# Changes to a nanobody against a Brugia timori SH2 domain-containing protein

Target, the SH2 domain-containing protein from Brugia timori: MSRDETDALLNARGVNGDYLVRDSESNPGDYSISLKAAGRNKHFWVQVDTTNKSFKIGTRTFVTMDDLLKHYMASPIYTNDKTNERLFLIKPLPR

Starting nanobody (each chain numbered sequentially): QVQLVESGGGLVQAGGSLRLSCAASGLTLSNYDTGWFRQAPGKEREFVAAIFINGITKYADSVKGRFTISRDNSKNTQYLQMNSLKPEDTAVYYCAATSIPGTTYPEDYDYWGQGTQVTVSS

Predicted complex (target, then binder):
């Protein structure tokens, strides 16, 4: 599923805080977390380290994708200090 | 108050070089993914180069081998060294920053400079 297809699906079916995990278009072998937001949806690169069996996002490393997702349910995955926007993962978009 | 201020643009002949600078205030560039985008008249703003918070760099295919992005954290400034310039590099160049990791999409960047014009003549 592409970034554009994901945006269409999130906009048609999602509410703010709904997310899904998809293959990264830009980085084959990696993932993207796509998050429904009030303005533009947000798409976060998750880098897979197959040697160490870990997942990297920004400067953070997680042992499993589930740990990564749980972390960003409790801590903002996106902040914008200009608008004071802070976004969390709330629940997966079912499908 | 966040500001990104580009400088170093101008008129240059094809085959020439320019170095763009982007000085930041109100944010620490090393805590963000940062990059350069450009927009030619009548075209969409397009990705040129990025340096991510994890140290990875990416370049648009059209500039690979010719352009180099770098950052001087002590000056809170990023640079774009542009070599072997071509007329198709003519555009307004924008410095940008985002807290979204690993993106080259302009709509994902939240902080933008005013832009600096680069004109490459034959």

All structures and shifts in binding below were computed, and none was measured.

## Candidate 1: Y111->R

Binder Y111, in CDR3, hydrogen-bonded to the backbone of target D81 and rested against K82. With Y111->R, the binder was predicted to hold the target far less firmly, so the starting design remained the running best. No reliable pose emerged. Replacing the ring with a positive charge beside a lysine may have been costly.

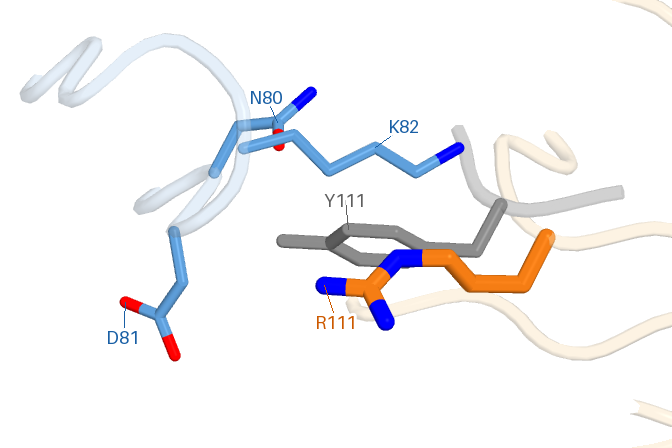
Y111->R near target N80, D81 and K82, with the old side chain gray, the new one orange and target residues blue. Throughout, dashed lines are the polar contacts of just the one model drawn; the text goes by what most predictions agree on, which may be fewer bonds.

## Candidate 2: K58->R + Y105->R

Binder K58, in CDR2, hydrogen-bonded to target N27, while Y105, in CDR3, lay against target R3. Predicted binding improved, and this became the running best. R58 kept the bond to N27, and R105 still leaned on R3 despite their like charges. These contacts did not explain the gain, and neither change could be credited alone.

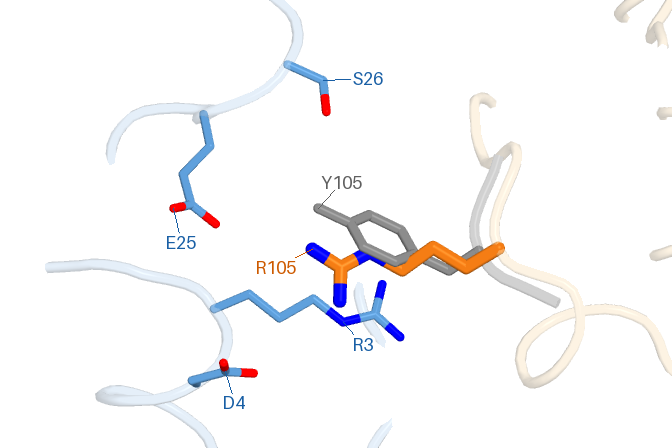
Y105->R with target R3, D4, E25 and S26.

## Candidate 3: S99->R + G102->Q

In CDR3, binder S99 hydrogen-bonded to the backbone of target T79, and G102 grazed W45. For predicted binding, the pair was very harmful and was dropped. The binder could not be placed with confidence. Both changes enlarged small residues, so crowding was a plausible cause.

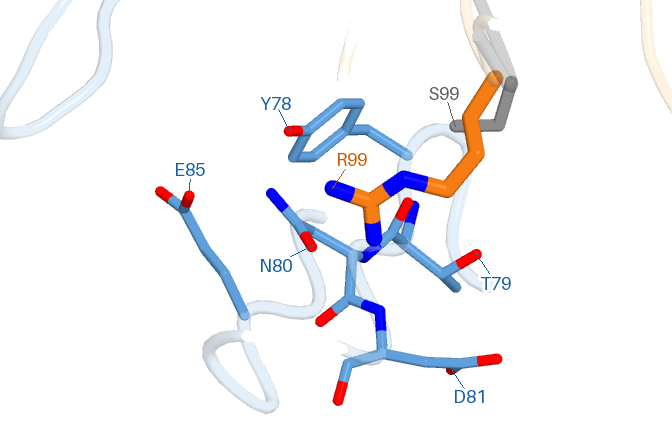
S99->R laid onto the earlier pose, near target Y78, T79, N80, D81 and E85.

## Candidate 4: I100->V + E107->N

Binder I100 nestled against target K42, F44 and Y78. E107, also in CDR3, lay along target R40 and made a backbone hydrogen bond to it. These changes rendered the binder much less sticky in the model and were discarded. The pose was uncertain. Shorter side chains may have weakened either contact, as might losing an acid near R40.

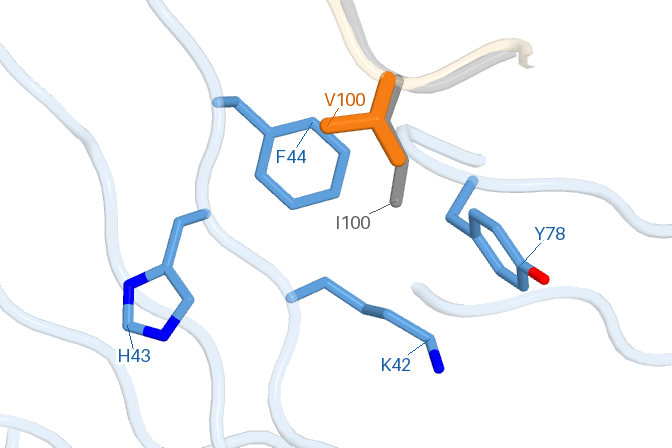
I100->V laid onto the earlier pose, beside target K42, H43, F44 and Y78.

## Candidate 5: I100->E

Binder I100, next to P101 in the loop, was changed alone, at its contact with target K42, F44 and Y78. The variant showed sharply reduced predicted binding and was set aside. No dependable complex formed. In this version of the loop, glutamate perhaps could not reach partners that would repay the lost nonpolar contact.

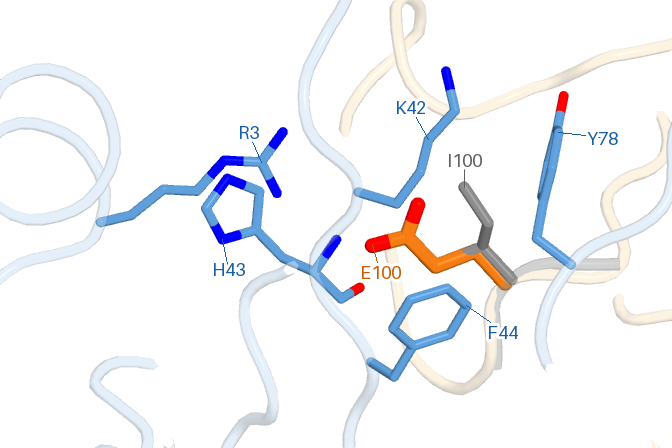
I100->E laid onto the earlier pose, with target R3, K42, H43, F44 and Y78.

## Candidate 6: P101->E

Binder P101 sat against target F44 and shared a backbone hydrogen bond with W45. Introduced here, P101->E was a major setback for predicted binding and was not kept. Its placement was unresolved. A carboxylate probably suited the nonpolar surface around F44 poorly.

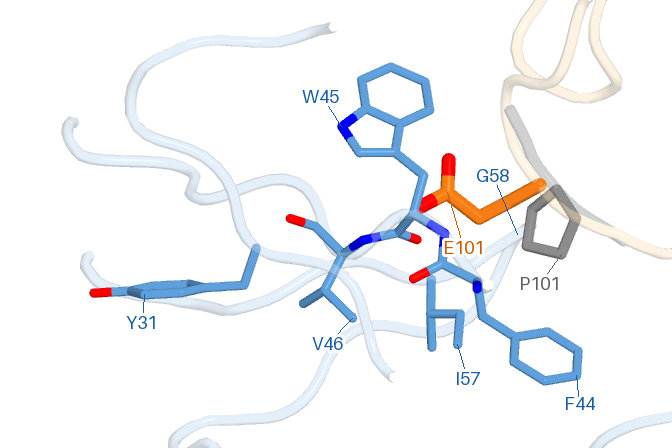
P101->E laid onto the earlier pose, among target Y31, F44, W45, V46, I57 and G58.

## Candidate 7: D110->E

Binder D110, in CDR3, hydrogen-bonded to target Y78, pressed against Y78 and N80, and made a backbone hydrogen bond to K82. With D110->E, the modelled binder held the target much less firmly, and aspartate stayed. No trustworthy pose was found. Since the charge was unchanged, the extra methylene probably disturbed a close fit.

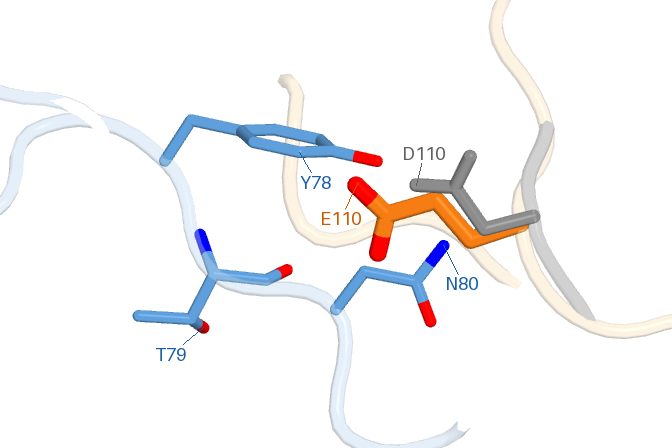
D110->E laid onto the earlier pose, near target Y78, T79 and N80.

## Candidate 8: I100->T

This change returned to binder I100 and its contact with target K42, F44 and Y78. Predicted binding worsened greatly, leaving the running best in place. The binding geometry was uncertain. Threonine kept the branched shape but was smaller and more polar, and may have been too short to make compensating bonds.

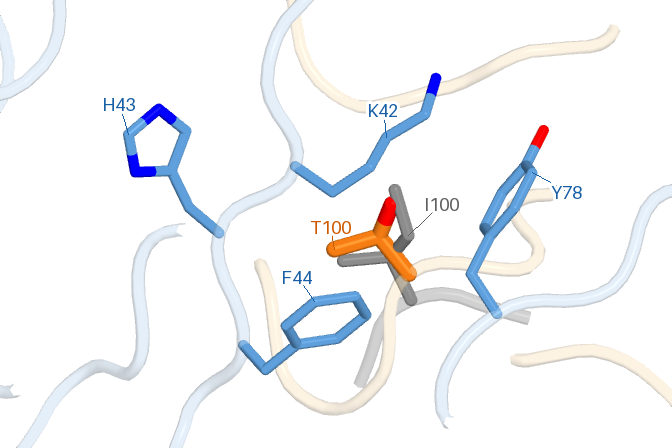
I100->T beside target K42, H43, F44 and Y78.

## Candidate 9: D108->K

Binder D108, in CDR3, formed a salt bridge with target R3. For computed binding, D108->K was very harmful and was rejected. No convincing arrangement appeared. Reversing the charge likely turned attraction to the arginine into repulsion.

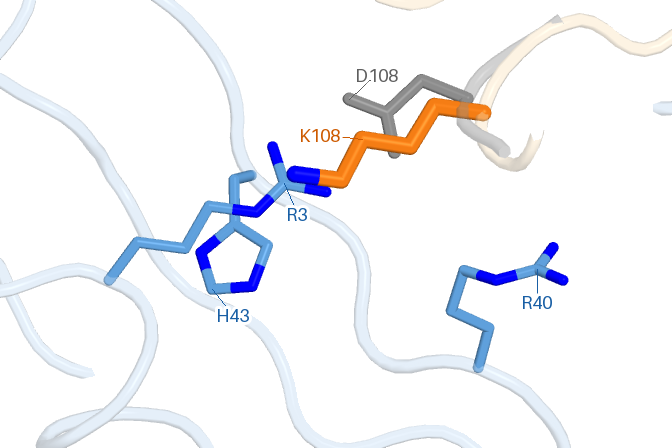
D108->K laid onto the earlier pose, with target R3, R40 and H43.

## Candidate 10: R105->L + Y111->N

Binder R105 leaned on target R3, while Y111 bonded to the D81 backbone and lay against K82. The pair rendered the binder far less sticky in the prediction and was abandoned. The pose could not be trusted. Losing the tyrosine was a suspect, as in candidate 1, but leucine's share was unknown.

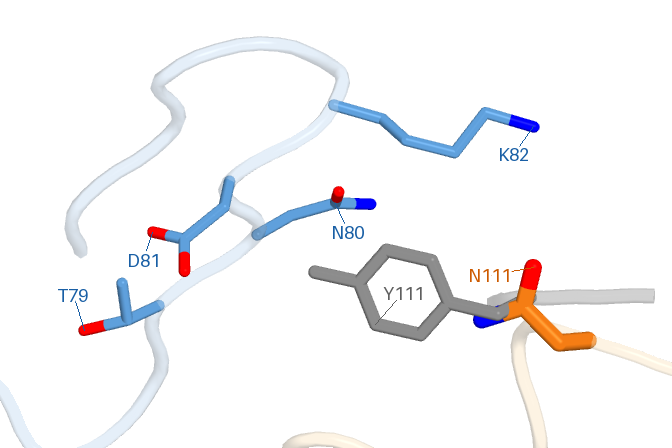
Y111->N near target T79, N80, D81 and K82.

## Candidate 11: S99->A + R105->T

Binder S99 bonded to the target T79 backbone, and R105 touched R3. The variant showed greatly reduced predicted binding and was not carried forward. It had no well-defined pose. Alanine lacks serine's hydroxyl and threonine lacks arginine's reach, so either could have been responsible.

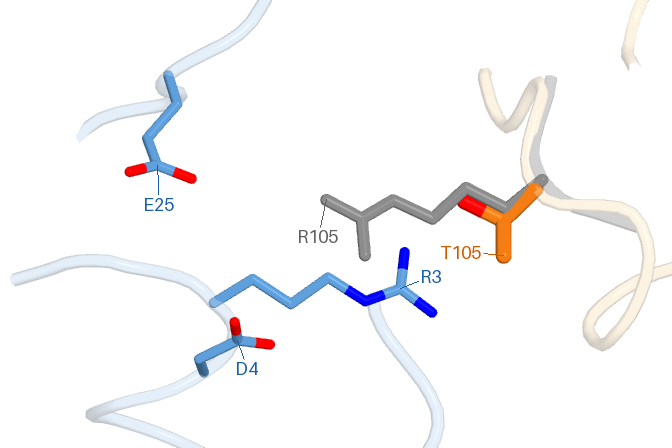
R105->T with target R3, D4 and E25.

## Candidate 12: P101->L

Binder P101 still touched target F44 and bonded backbone to backbone with W45. Introduced into this binder, P101->L was an improvement for predicted binding and became the running best. L101 kept the W45 bond and settled against target I57 and G58 instead of F44. Leucine's longer nonpolar side chain probably fitted this patch better.

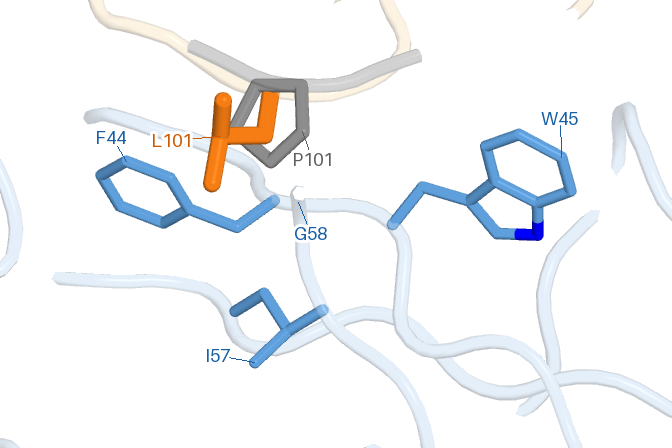
P101->L among target F44, W45, I57 and G58.

## Candidate 13: I53->T + E107->F

Binder I53, in CDR2, rested on target G58 and T59, and E107 lay along R40 with a backbone hydrogen bond. With both changes, the binder was predicted to hold the target far less firmly, and neither was kept.

The pose shifted. T53 only brushed G58 and T59, and F107 kept just the backbone bond. Binder I100 lost K42 and F44, while L101 traded I57 for F44. The loosened packing likely contributed, though either change could have caused the shift.

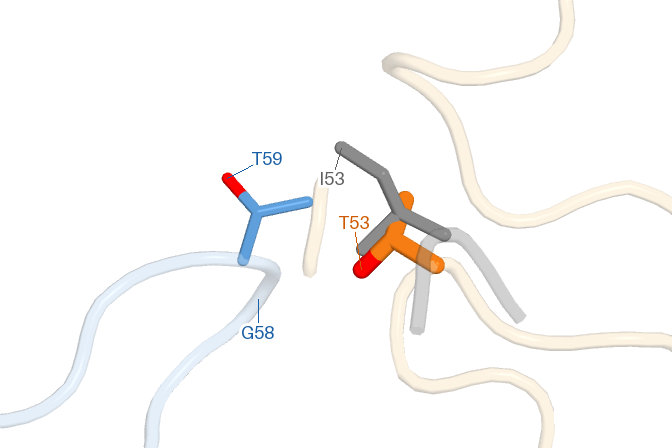
I53->T beside target G58 and T59.

## Candidate 14: S99->K + L101->F

Binder S99 bonded to the target T79 backbone, while L101 bonded to W45 and touched I57 and G58. Computed binding worsened markedly, so the running best stood.

K99 scarcely reached T79, and F101 kept W45 and G58 but lost I57. Binder Y111 gained a hydrogen bond to N80, while D110 lost its bond to K82. Either larger side chain may have spoiled the loop's fit.

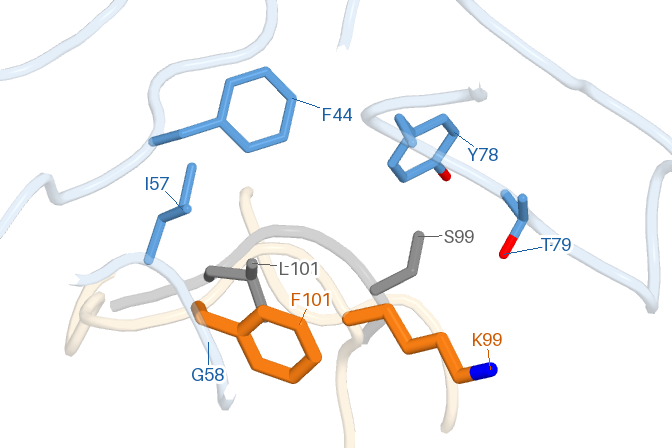
L101->F + S99->K with target F44, I57, G58, Y78 and T79.

## Candidate 15: G102->T + T103->W

In CDR3, binder G102 made slight contact with target W45, and T103 with R3. For predicted binding, the pair was very harmful and was dropped.

T102 met target H43, W103 skimmed S26 and N27, and binder R105 gained a salt bridge to D4. However, L101 lost its W45 backbone bond and its G58 contact. Added bulk or lost glycine flexibility probably displaced this part of the loop.

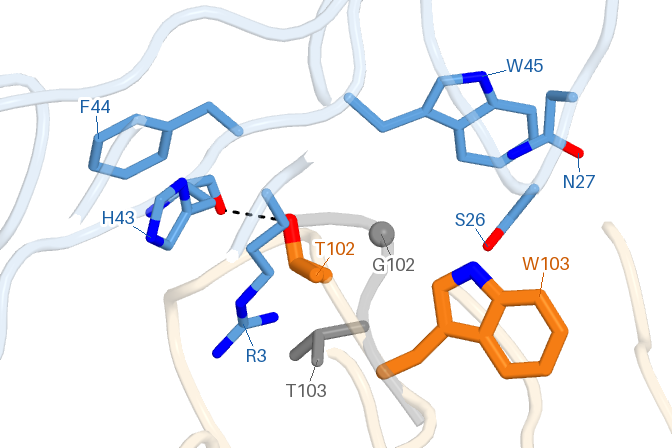
G102->T + T103->W with target R3, S26, N27, H43, F44 and W45.

## Candidate 16: I100->E

Binder I100, now next to L101, still lay against target K42, F44 and Y78. I100->E rendered the binder much stickier in the prediction and became the running best.

E100 formed a salt bridge with target R40, hydrogen-bonded to the H43 backbone and stayed against K42 and Y78. Binder L101 took over the F44 contact and added a backbone bond to H43. R105 gained a salt bridge to D4, while E107 no longer lay against R40.

Candidate 5 had made the same change and differed only in having P101. Leucine has a backbone NH that proline lacks, and more freedom to bend. It plausibly let the loop pair with the target strand and bring glutamate to R40.

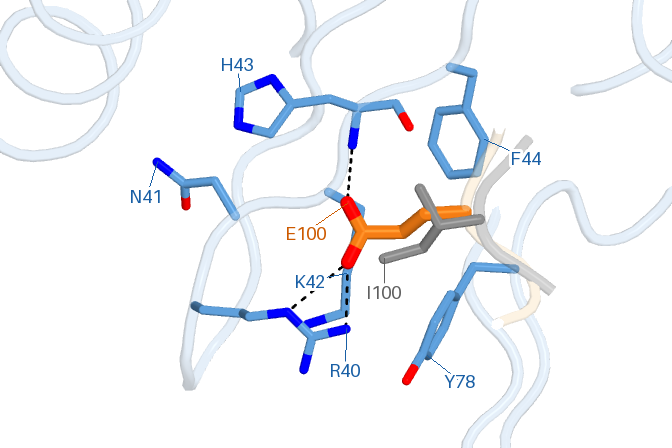
I100->E among target R40, N41, K42, H43, F44 and Y78.

## The final design

Candidate 16 was the best overall, with far better predicted binding than the start and a confidently modelled interface. It carried K58->R + I100->E + P101->L + Y105->R.

Final sequence: QVQLVESGGGLVQAGGSLRLSCAASGLTLSNYDTGWFRQAPGKEREFVAAIFINGITRYADSVKGRFTISRDNSKNTQYLQMNSLKPEDTAVYYCAATSELGTTRPEDYDYWGQGTQVTVSS

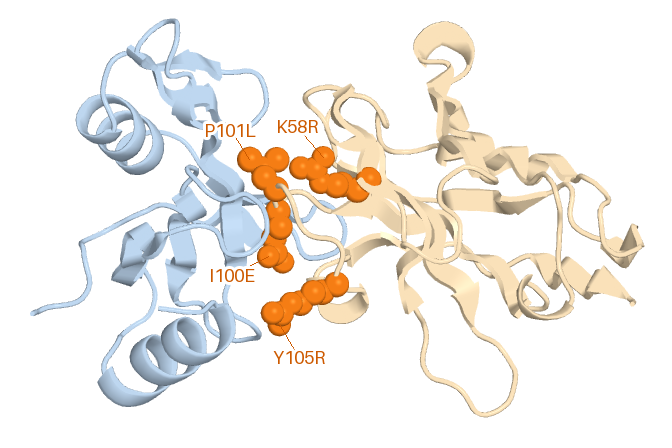
The final complex, with the target pale blue, the binder pale orange and side chains that differ from the start as orange spheres.

## What the target wants

The predictions favored a CDR3 whose backbone paired with target H43 and W45, with leucine at binder 101 covering F44, I57 and G58. Around it they favored acids facing the target's arginines: binder E100, D108 and D110 all reached R40, and D108 also reached R3. E100 was favored beside L101 but not beside P101, so a rejected change can deserve another try once its neighbor changes.

Along target Y78 to K82, the predictions favored short aspartate at binder 110 and tyrosine at 111. Binder S99, bonded to T79, was never replaced alone, but every pair that changed it lost ground. R58 and R105, adopted together, reached target N27 and D4 respectively. In CDR2, nonpolar F52 and I56 covered target W45, I53 covered G58 and T59, and N54 bonded to Q47, although none was tested singly.

The predictions argued against a positive charge at binder 108 or 111, an acid at 101, a longer acid at 110 and threonine at 100 beside P101. On the weaker evidence of paired changes, they also discouraged added bulk at 99, 102 and 103.